# Side-chain chemistry at a nanobody interface with a MerR family regulator

A protein surface that mixes acidic and basic side chains poses an awkward chemical problem. A binder must replace the water around the groups it covers, and a charge that complements one residue may repel the next. The site examined here, on a MerR family transcriptional regulator from the Terrabacteria group, was of this kind, with helices rich in arginine and glutamate, a few hydrophobic side chains, and loops near both ends of the chain.

The target sequence was: MGLFNKGEDVPRYVISVAARLVGTTPHKLRAYERAGLISPARTEGNIRLYSDRDIQRLRRINALTQRGVNLAGVKLILEMEEKRGGR

The starting nanobody sequence was: QVQLVESGGGLVQAGGSLRLSCAASGISFRYHTLAWYRQDPGKQRALVARIDSGGSAEYDDSVKGRFTISRDNAKNTVHLQMNSLKPEDTAVYYCNAEGQWTGRQYWGQGTQVTVSS

This is the structural model for those sequences.
Amino acid sequence: MGLFNKGEDVPRYVISVAARLVGTTPHKLRAYERAGLISPARTEGNIRLYSDRDIQRLRRINALTQRGVNLAGVKLILEMEEKRGGR
Amino acid sequence: QVQLVESGGGLVQAGGSLRLSCAASGISFRYHTLAWYRQDPGKQRALVARIDSGGSAEYDDSVKGRFTISRDNAKNTVHLQMNSLKPEDTAVYYCNAEGQWTGRQYWGQGTQVTVSS
């Protein structure tokens, strides 16, 4: 955990709010997490809290899935973008 | 393989300036949050300055107004302009990149900054 997060890394949004900000459902957000695409912070009561950075990631993930890319493909695309700067 | 290489450190008198640079290979800084950390002997690395992929920067309170972080995605570099240096700024400075999508972190080997009174 290190020091408290600053700025865009501050955990802020519960799953229902995060889903609304991303334009999807809580069910899909949980599926993205199970696939290893996102790892939100958890409170002491095991409640997910998403940061602004998490919302940015989720919007990208959701956009790719809406184009019909499966979650394994989403993971590969995102990794390739970080290595090569996109295609 | 991914490699981050810092340069620009050295010895400078108090009140002087240095410009640290970090160049990367094996990743595209465009999709990373970039930062400079410092490490004092026997302590954990501490955040000095951070700049996200959109160019928004944040600073530790002790360096606000004196240090400026900047990025050049075309050259795959990040810089720390260090002005009005104080002896307290003496430390090893590390370049850090964190993947915007994956969260994977990469570190340089560090560059020594020494500020004499």

All structures and binding outcomes described here were computed, and none rests on an affinity measurement. Residues are numbered sequentially along each chain, without an antibody numbering scheme.

In the starting model, CDR1 lay against the target's C-terminal region around E82, while CDR2 faced target E8, D9 and R53. CDR3 spanned target R57 and E82, with binder W101 packed against both and against target R60 and L78. Each variant was made from, and compared with, the best design so far, called the parent sequence.

## CDR3 and CDR1 around target E82

The Q100T/W101Y variant came out behind in the prediction. The binder's tryptophan had packed against target R57, R60, L78 and E82 and hydrogen-bonded to E81, whereas tyrosine retained only the packing on R60 and L78 and a backbone hydrogen bond to E82. Threonine also lost the backbone hydrogen bond from position 100 to target R57. The smaller ring may have spanned the site less well, although the mutations were not separated.

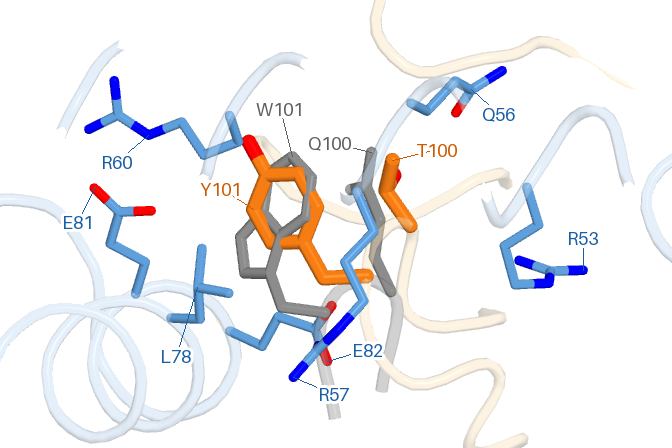
Q100T/W101Y near target R57, R60, L78, E81 and E82, with old side chains in gray, new ones in orange and target residues in blue. The close-ups each come from a single predicted structure, whose polar contacts are dashed; some don't hold up in repeat predictions, and the text doesn't count them.

S28T/Y31F left predicted binding about the same and was not retained. Phenylalanine rested on target E81, E82 and G85 just as tyrosine had, suggesting that the hydroxyl contributed little. Threonine added hydrogen bonds to the target backbone at K83 and G85, but such bonds may merely replace those made with water.

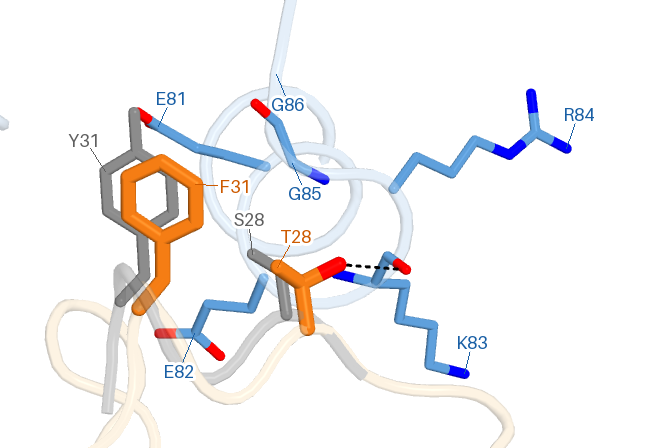
S28T/Y31F beside the target segment from E81 to G86.

With Q100E, the nanobody was predicted to bind far worse. Glutamine had made backbone hydrogen bonds to target R57 and E82, but the variant could not be placed reliably on the target. Because glutamate is nearly the same shape, the likely cause was its negative charge, brought close to target E82.

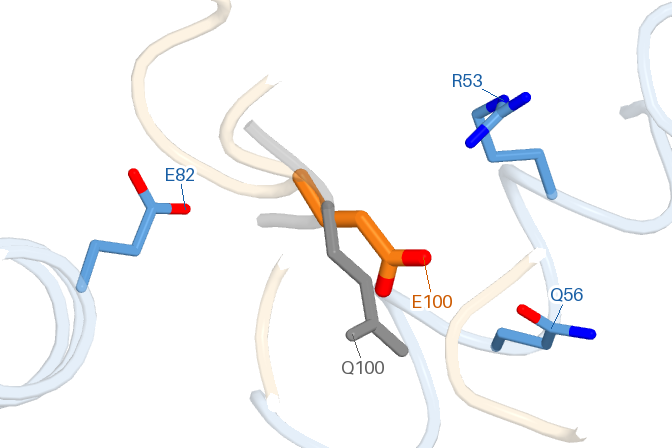
Q100E with target R53, Q56 and E82.

I27L came out level with the parent sequence, which was kept. Isoleucine and leucine both only grazed target E82 and K83, so moving the branch point of this hydrophobic side chain changed little at the interface.

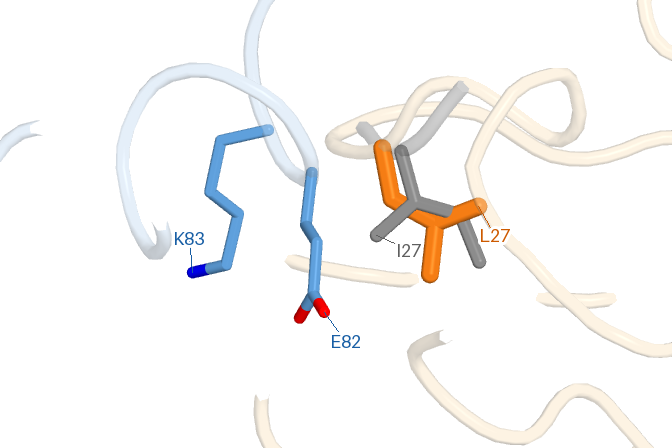
I27L next to target E82 and K83.

## CDR2 opposite target E8, with mutations in neighbouring loops

The D52E/G103S variant was predicted to bind about as well as the parent sequence and was set aside. Glutamate reached far enough to pack on target E8 and form a salt bridge with R53, yet it preserved the aspartate's like-charge pairing with E8. Serine turned a marginal contact with target R57 into a hydrogen bond. These additions brought no net benefit, perhaps because the repulsion remained.

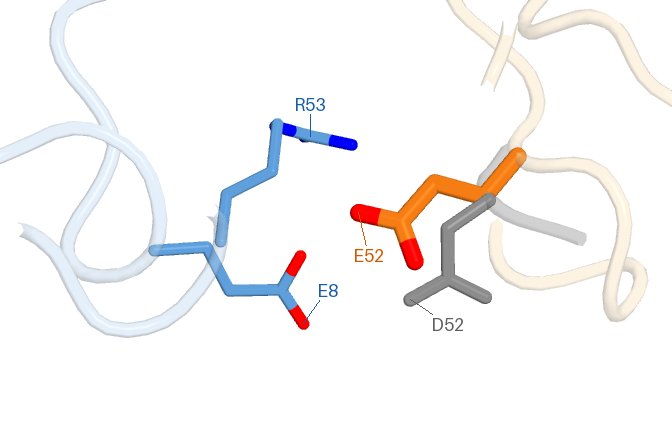
D52E with target E8 and R53.

D52Y/G99R fell far behind in the prediction. No dependable binding geometry emerged, so the new contacts were unknown. Binder G99 had made a backbone hydrogen bond to target R57, and an arginine there could have introduced both crowding and charge repulsion. A bulky tyrosine beside target E8 might also have contributed.

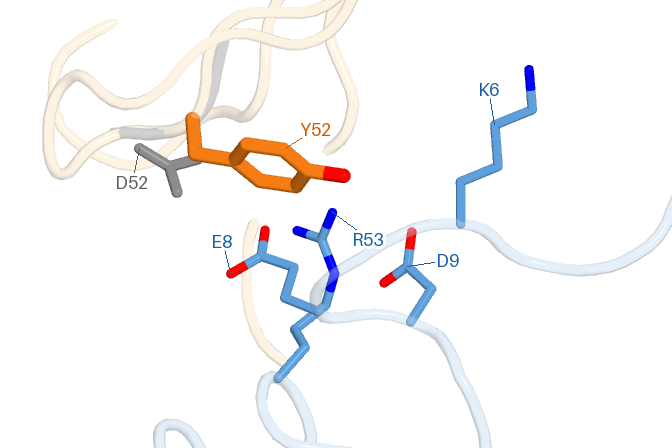
D52Y, laid onto the parent sequence's pose, with target K6, E8, D9 and R53.

For I27E/D52T, predicted binding was far worse, and the complex could not be modelled with confidence. Glutamate replaced a hydrophobic binder residue at the edge of target E82 and K83, where it may have repelled E82 or unsettled CDR1. Threonine removed the charge facing target E8 but added a branch close to the backbone. Neither mutation could be blamed alone.

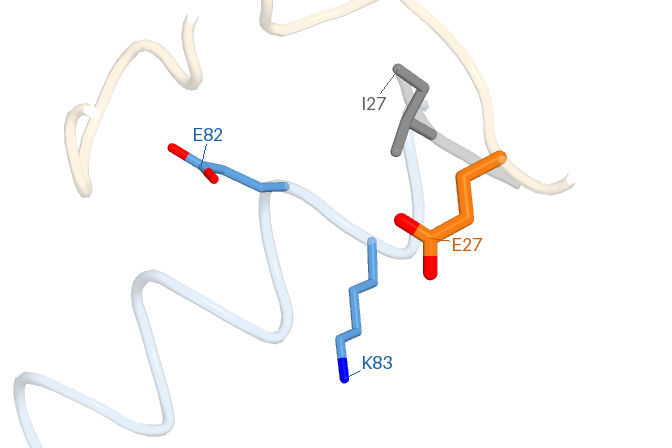
I27E beside target E82 and K83.

D52N came out ahead in the prediction and entered the parent sequence. Aspartate had held a negative charge near target E8, whereas the similarly sized, neutral asparagine made only light contact with it. Since the mutation stood alone and added no substantial contact, relief of repulsion was the simplest explanation.

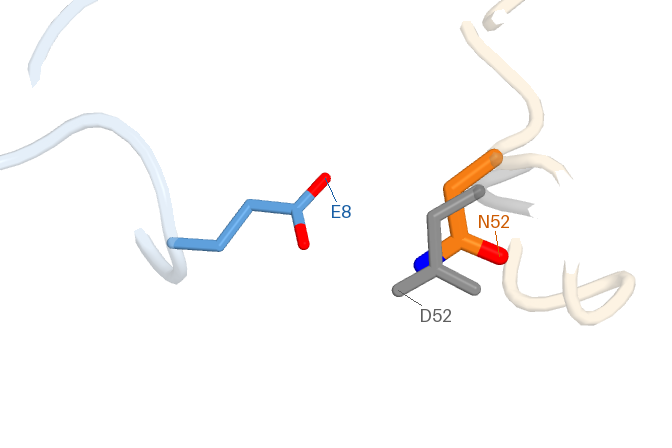
D52N opposite target E8.

## The CDR1 rim and the loop over target R57

I27L/Y31Q was predicted to bind better, and both mutations were carried forward alongside D52N. Leucine still only brushed target E82 and K83, while glutamine kept the tyrosine's packing on target E82 but gave up E81 and G85. The earlier neutrality of I27L pointed to Y31Q or to the combination. A flexible amide may suit this acidic rim, but the contacts did not explain the gain: binder W101 lost its hydrogen bond to target E81, and binder R104 approached the like charge of target K83.

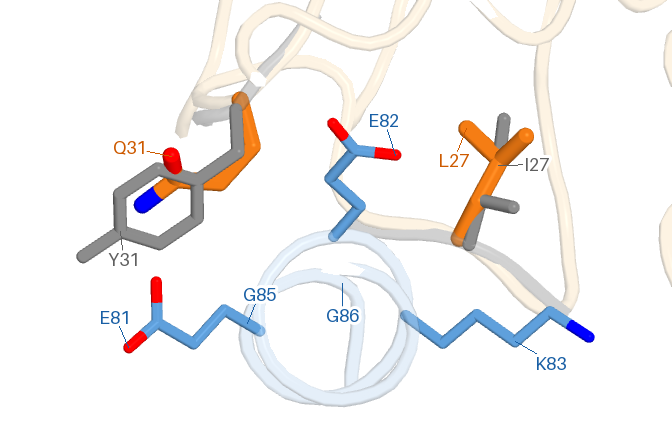
I27L/Y31Q with target E81, E82, K83, G85 and G86.

E58L/Q100R made no appreciable difference to the prediction and was not adopted. Leucine lay against target L3 as glutamate had, and arginine preserved the backbone hydrogen bonds to target R57 and E82. Set beside Q100E, this suggested that binder position 100 accepted a positive charge much more readily than a negative one.

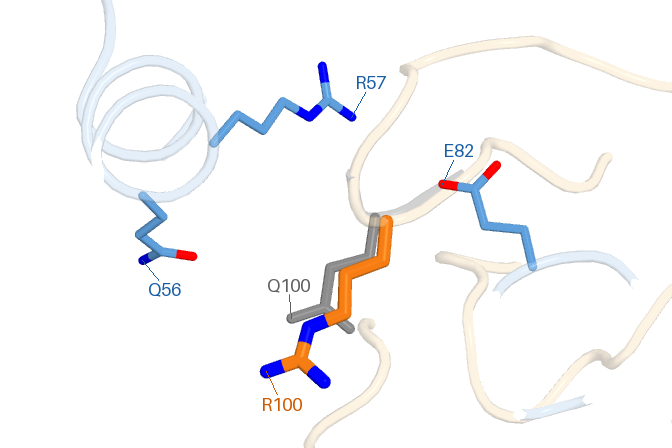
Q100R among target Q56, R57 and E82.

The G99N variant came out far behind in the prediction. Glycine had supplied a backbone hydrogen bond to target R57, and with asparagine no reliable pose was found. Together with the variant containing G99R, this suggested that the position lacked room for a side chain or needed a backbone conformation that glycine adopts most easily.

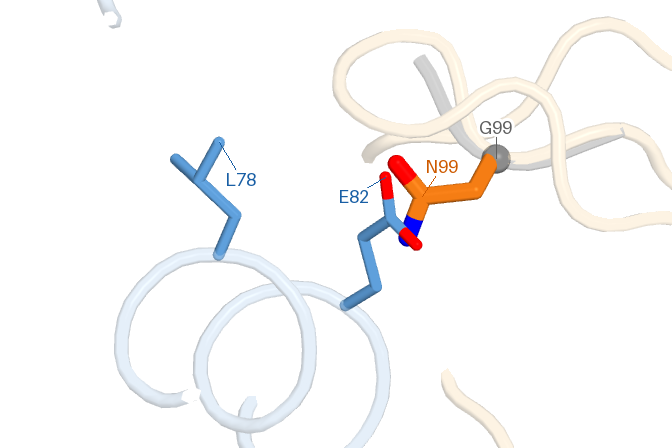
G99N, laid onto the parent sequence's pose, with target L78 and E82.

L27T/S28D was predicted to bind much worse. Threonine and aspartate made hydrogen bonds to the target backbone at E82 and G85, respectively. However, target E82 lost its main-chain pairing with binder position 28 and its packing against binder H32. Reduced hydrophobic bulk at position 27, or a new carboxylate near the target's glutamates, may have displaced CDR1.

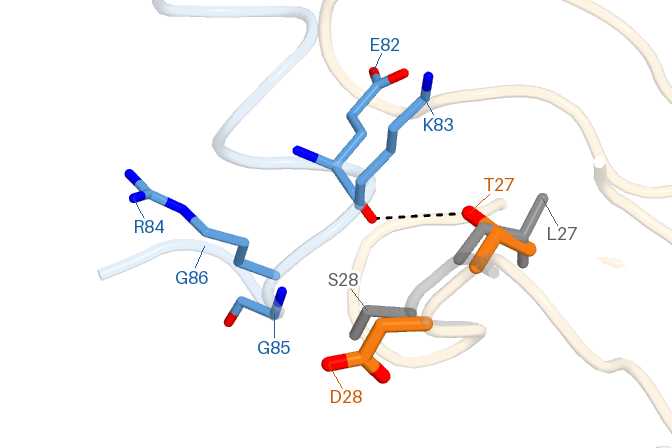
L27T/S28D along the target segment from E82 to G86.

The prediction placed R50F/W101Y behind the parent sequence. Phenylalanine exchanged the arginine's salt bridge with target D9 for packing on F4 and K6, while tyrosine kept the tryptophan's packing partners and added a backbone hydrogen bond to target R57. That arginine, however, lost its salt bridge with binder E98 and its backbone hydrogen bonds with G99 and Q100. Both variants containing W101Y had thus fared worse, which cast suspicion on the tyrosine without isolating it.

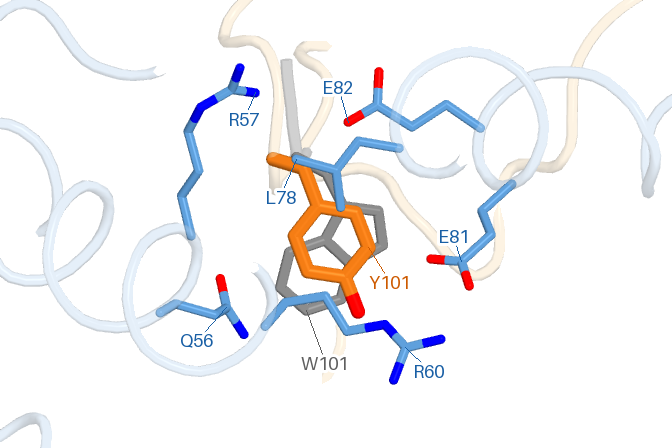
W101Y with target Q56, R57, R60, L78, E81 and E82.

S28T/G103Y came out far behind in the prediction. Threonine kept the main-chain bond to target E82. Where glycine had scarcely met the target, tyrosine packed on R53 and R57 and hydrogen-bonded to D54. Meanwhile, binder T33 lost its bond to target R53, and binder E98 and G99 lost theirs to R57. As S28T had been tolerated in another pairing, the likelier cause was the new ring displacing established polar contacts.

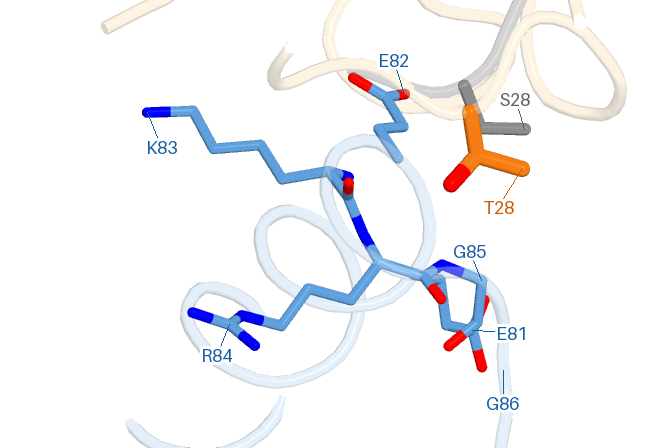
S28T beside target residues E81 to G86.

With H32N, predicted binding was essentially unchanged, and the parent sequence stood. Histidine's packing on target E82 gave way to a hydrogen bond from asparagine to that residue's backbone. Binder S28 switched its main-chain partner from target E82 to K83, and binder V2 and L27 settled against K83, suggesting that CDR1 had an alternative arrangement of similar merit.

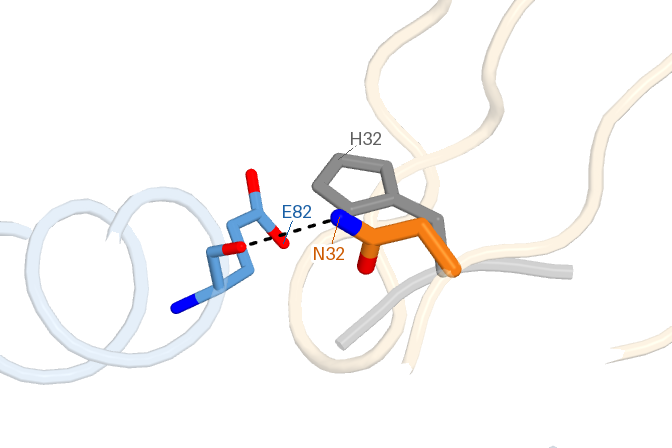
H32N next to target E82.

The Q31H/G103Q variant was predicted to bind worse. Histidine restored the packing on target E81 and G85 once made by tyrosine, and the new glutamine lay against target R57. Binder E98, G99 and Q100 all lost their bonds to that arginine. The resemblance to G103Y suggested crowding at position 103, although returning a ring to position 31 may also have carried a cost.

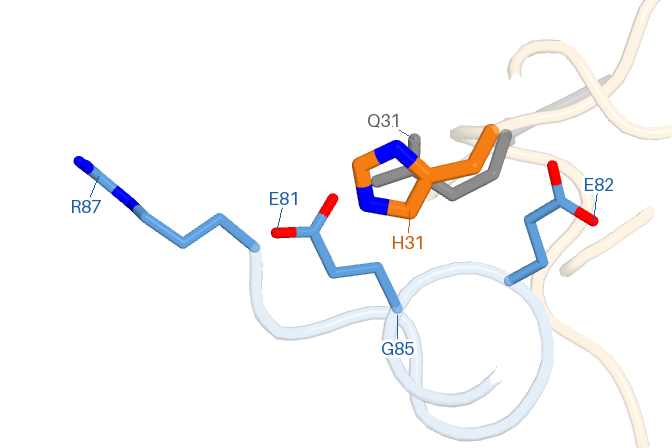
Q31H with target E81, E82, G85 and R87.

## Contacts with the two ends of the target chain

R50K/E58S tied approximately with the parent sequence in the prediction and was not kept. Lysine reproduced both the salt bridge to target D9 and the like-charge approach to target R53, and added a hydrogen bond to the F4 backbone. Serine gave up the glutamate's contact with target L3, which binder D60 took over. The largely conserved chemistry was consistent with the neutral outcome.

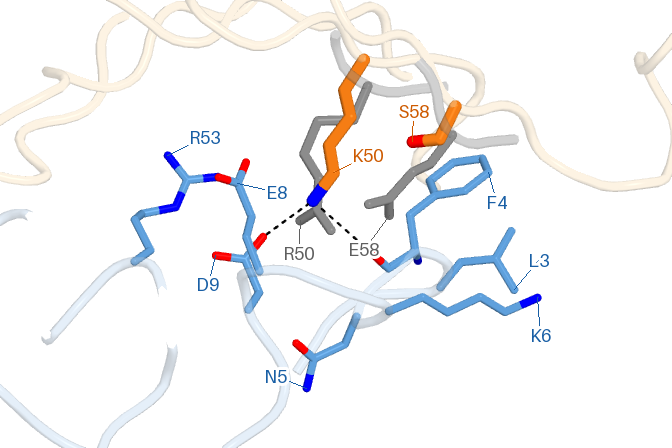
R50K/E58S with target L3, F4, N5, K6, E8, D9 and R53.

L27A came out behind in the prediction. Alanine packed on target K83, but target E82 lost its main-chain bond with binder S28 and its packing with Q31. H32N had shed the same contacts without penalty, so these losses were not a sufficient explanation. Leucine had hardly touched the target, and its bulk may instead have supported CDR1 from within.

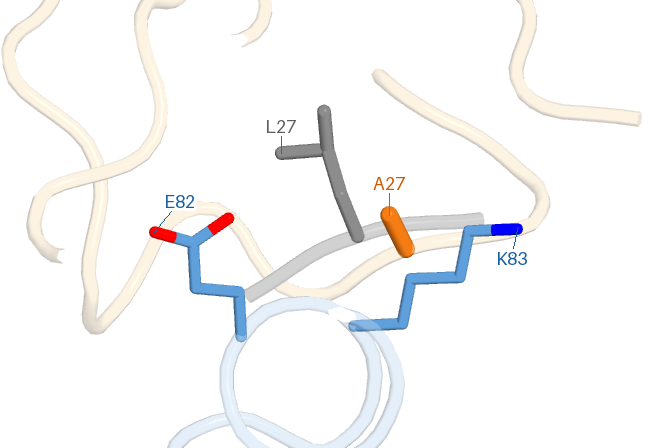
L27A near target E82 and K83.

S28Y/R50P was predicted to bind better and became the parent sequence. Tyrosine kept the main-chain bond to target E82 and packed on that residue in place of G85. Proline gave up the salt bridge with target D9, removed a positive charge near R53, and packed on target F4 and K6. Binder T33 also met target K6, and binder L47 met N5 and K6. Removing the long arginine may have let the target's N-terminal loop lie closer, but the gain could not be assigned to either mutation alone.

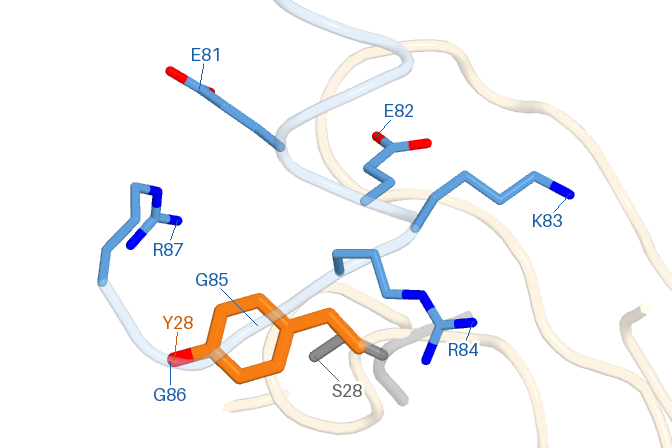
S28Y along the target segment from E81 to R87.

## The assembled interface

The best design overall carried I27L/S28Y/Y31Q/R50P/D52N and had the sequence: QVQLVESGGGLVQAGGSLRLSCAASGLYFRQHTLAWYRQDPGKQRALVAPINSGGSAEYDDSVKGRFTISRDNAKNTVHLQMNSLKPEDTAVYYCNAEGQWTGRQYWGQGTQVTVSS

It was predicted to bind far better than the starting nanobody, although its interface was modelled with only moderate confidence.

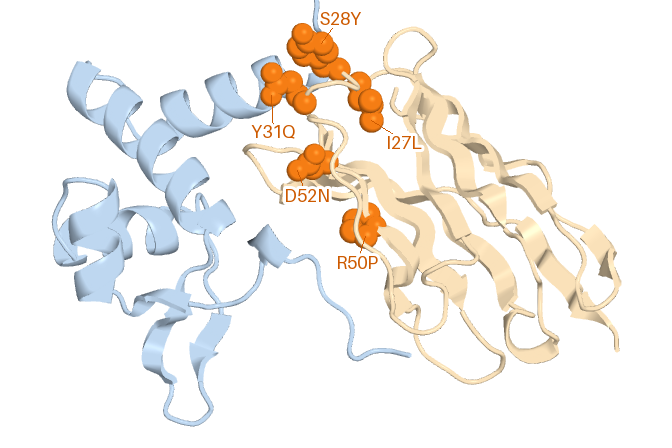
The whole final complex, with the target in pale blue, the binder in pale orange and side chains that differ from the start as orange spheres.

The predictions favored keeping the original CDR3 as the core of the interface. Binder E98 supplied a carboxylate for target K6 and R57, and G99 and Q100 made backbone hydrogen bonds to R57. Binder W101 laid a large aromatic ring across target R57, R60, L78 and E82, while binder T102 hydrogen-bonded to E82.

Around this core, they favored uncharged side chains: a sizeable aliphatic residue at binder position 27, a small amide at 52 opposite target E8, and glutamine at 31 beside target E82. Tyrosine at 28 and proline at 50 were favored as a pair, packing against opposite ends of the target chain.

The clearest changes to avoid were an acid at binder position 100, replacement of G99 and shortening of residue 27 to alanine. Paired mutations also argued, less directly, against acids at 27 or 28, tyrosine at 101 and large side chains at 103. Overall, the predictions favored a binder that relieved like-charge contacts at the margins while preserving the hydrogen bonds and salt bridge around target R57.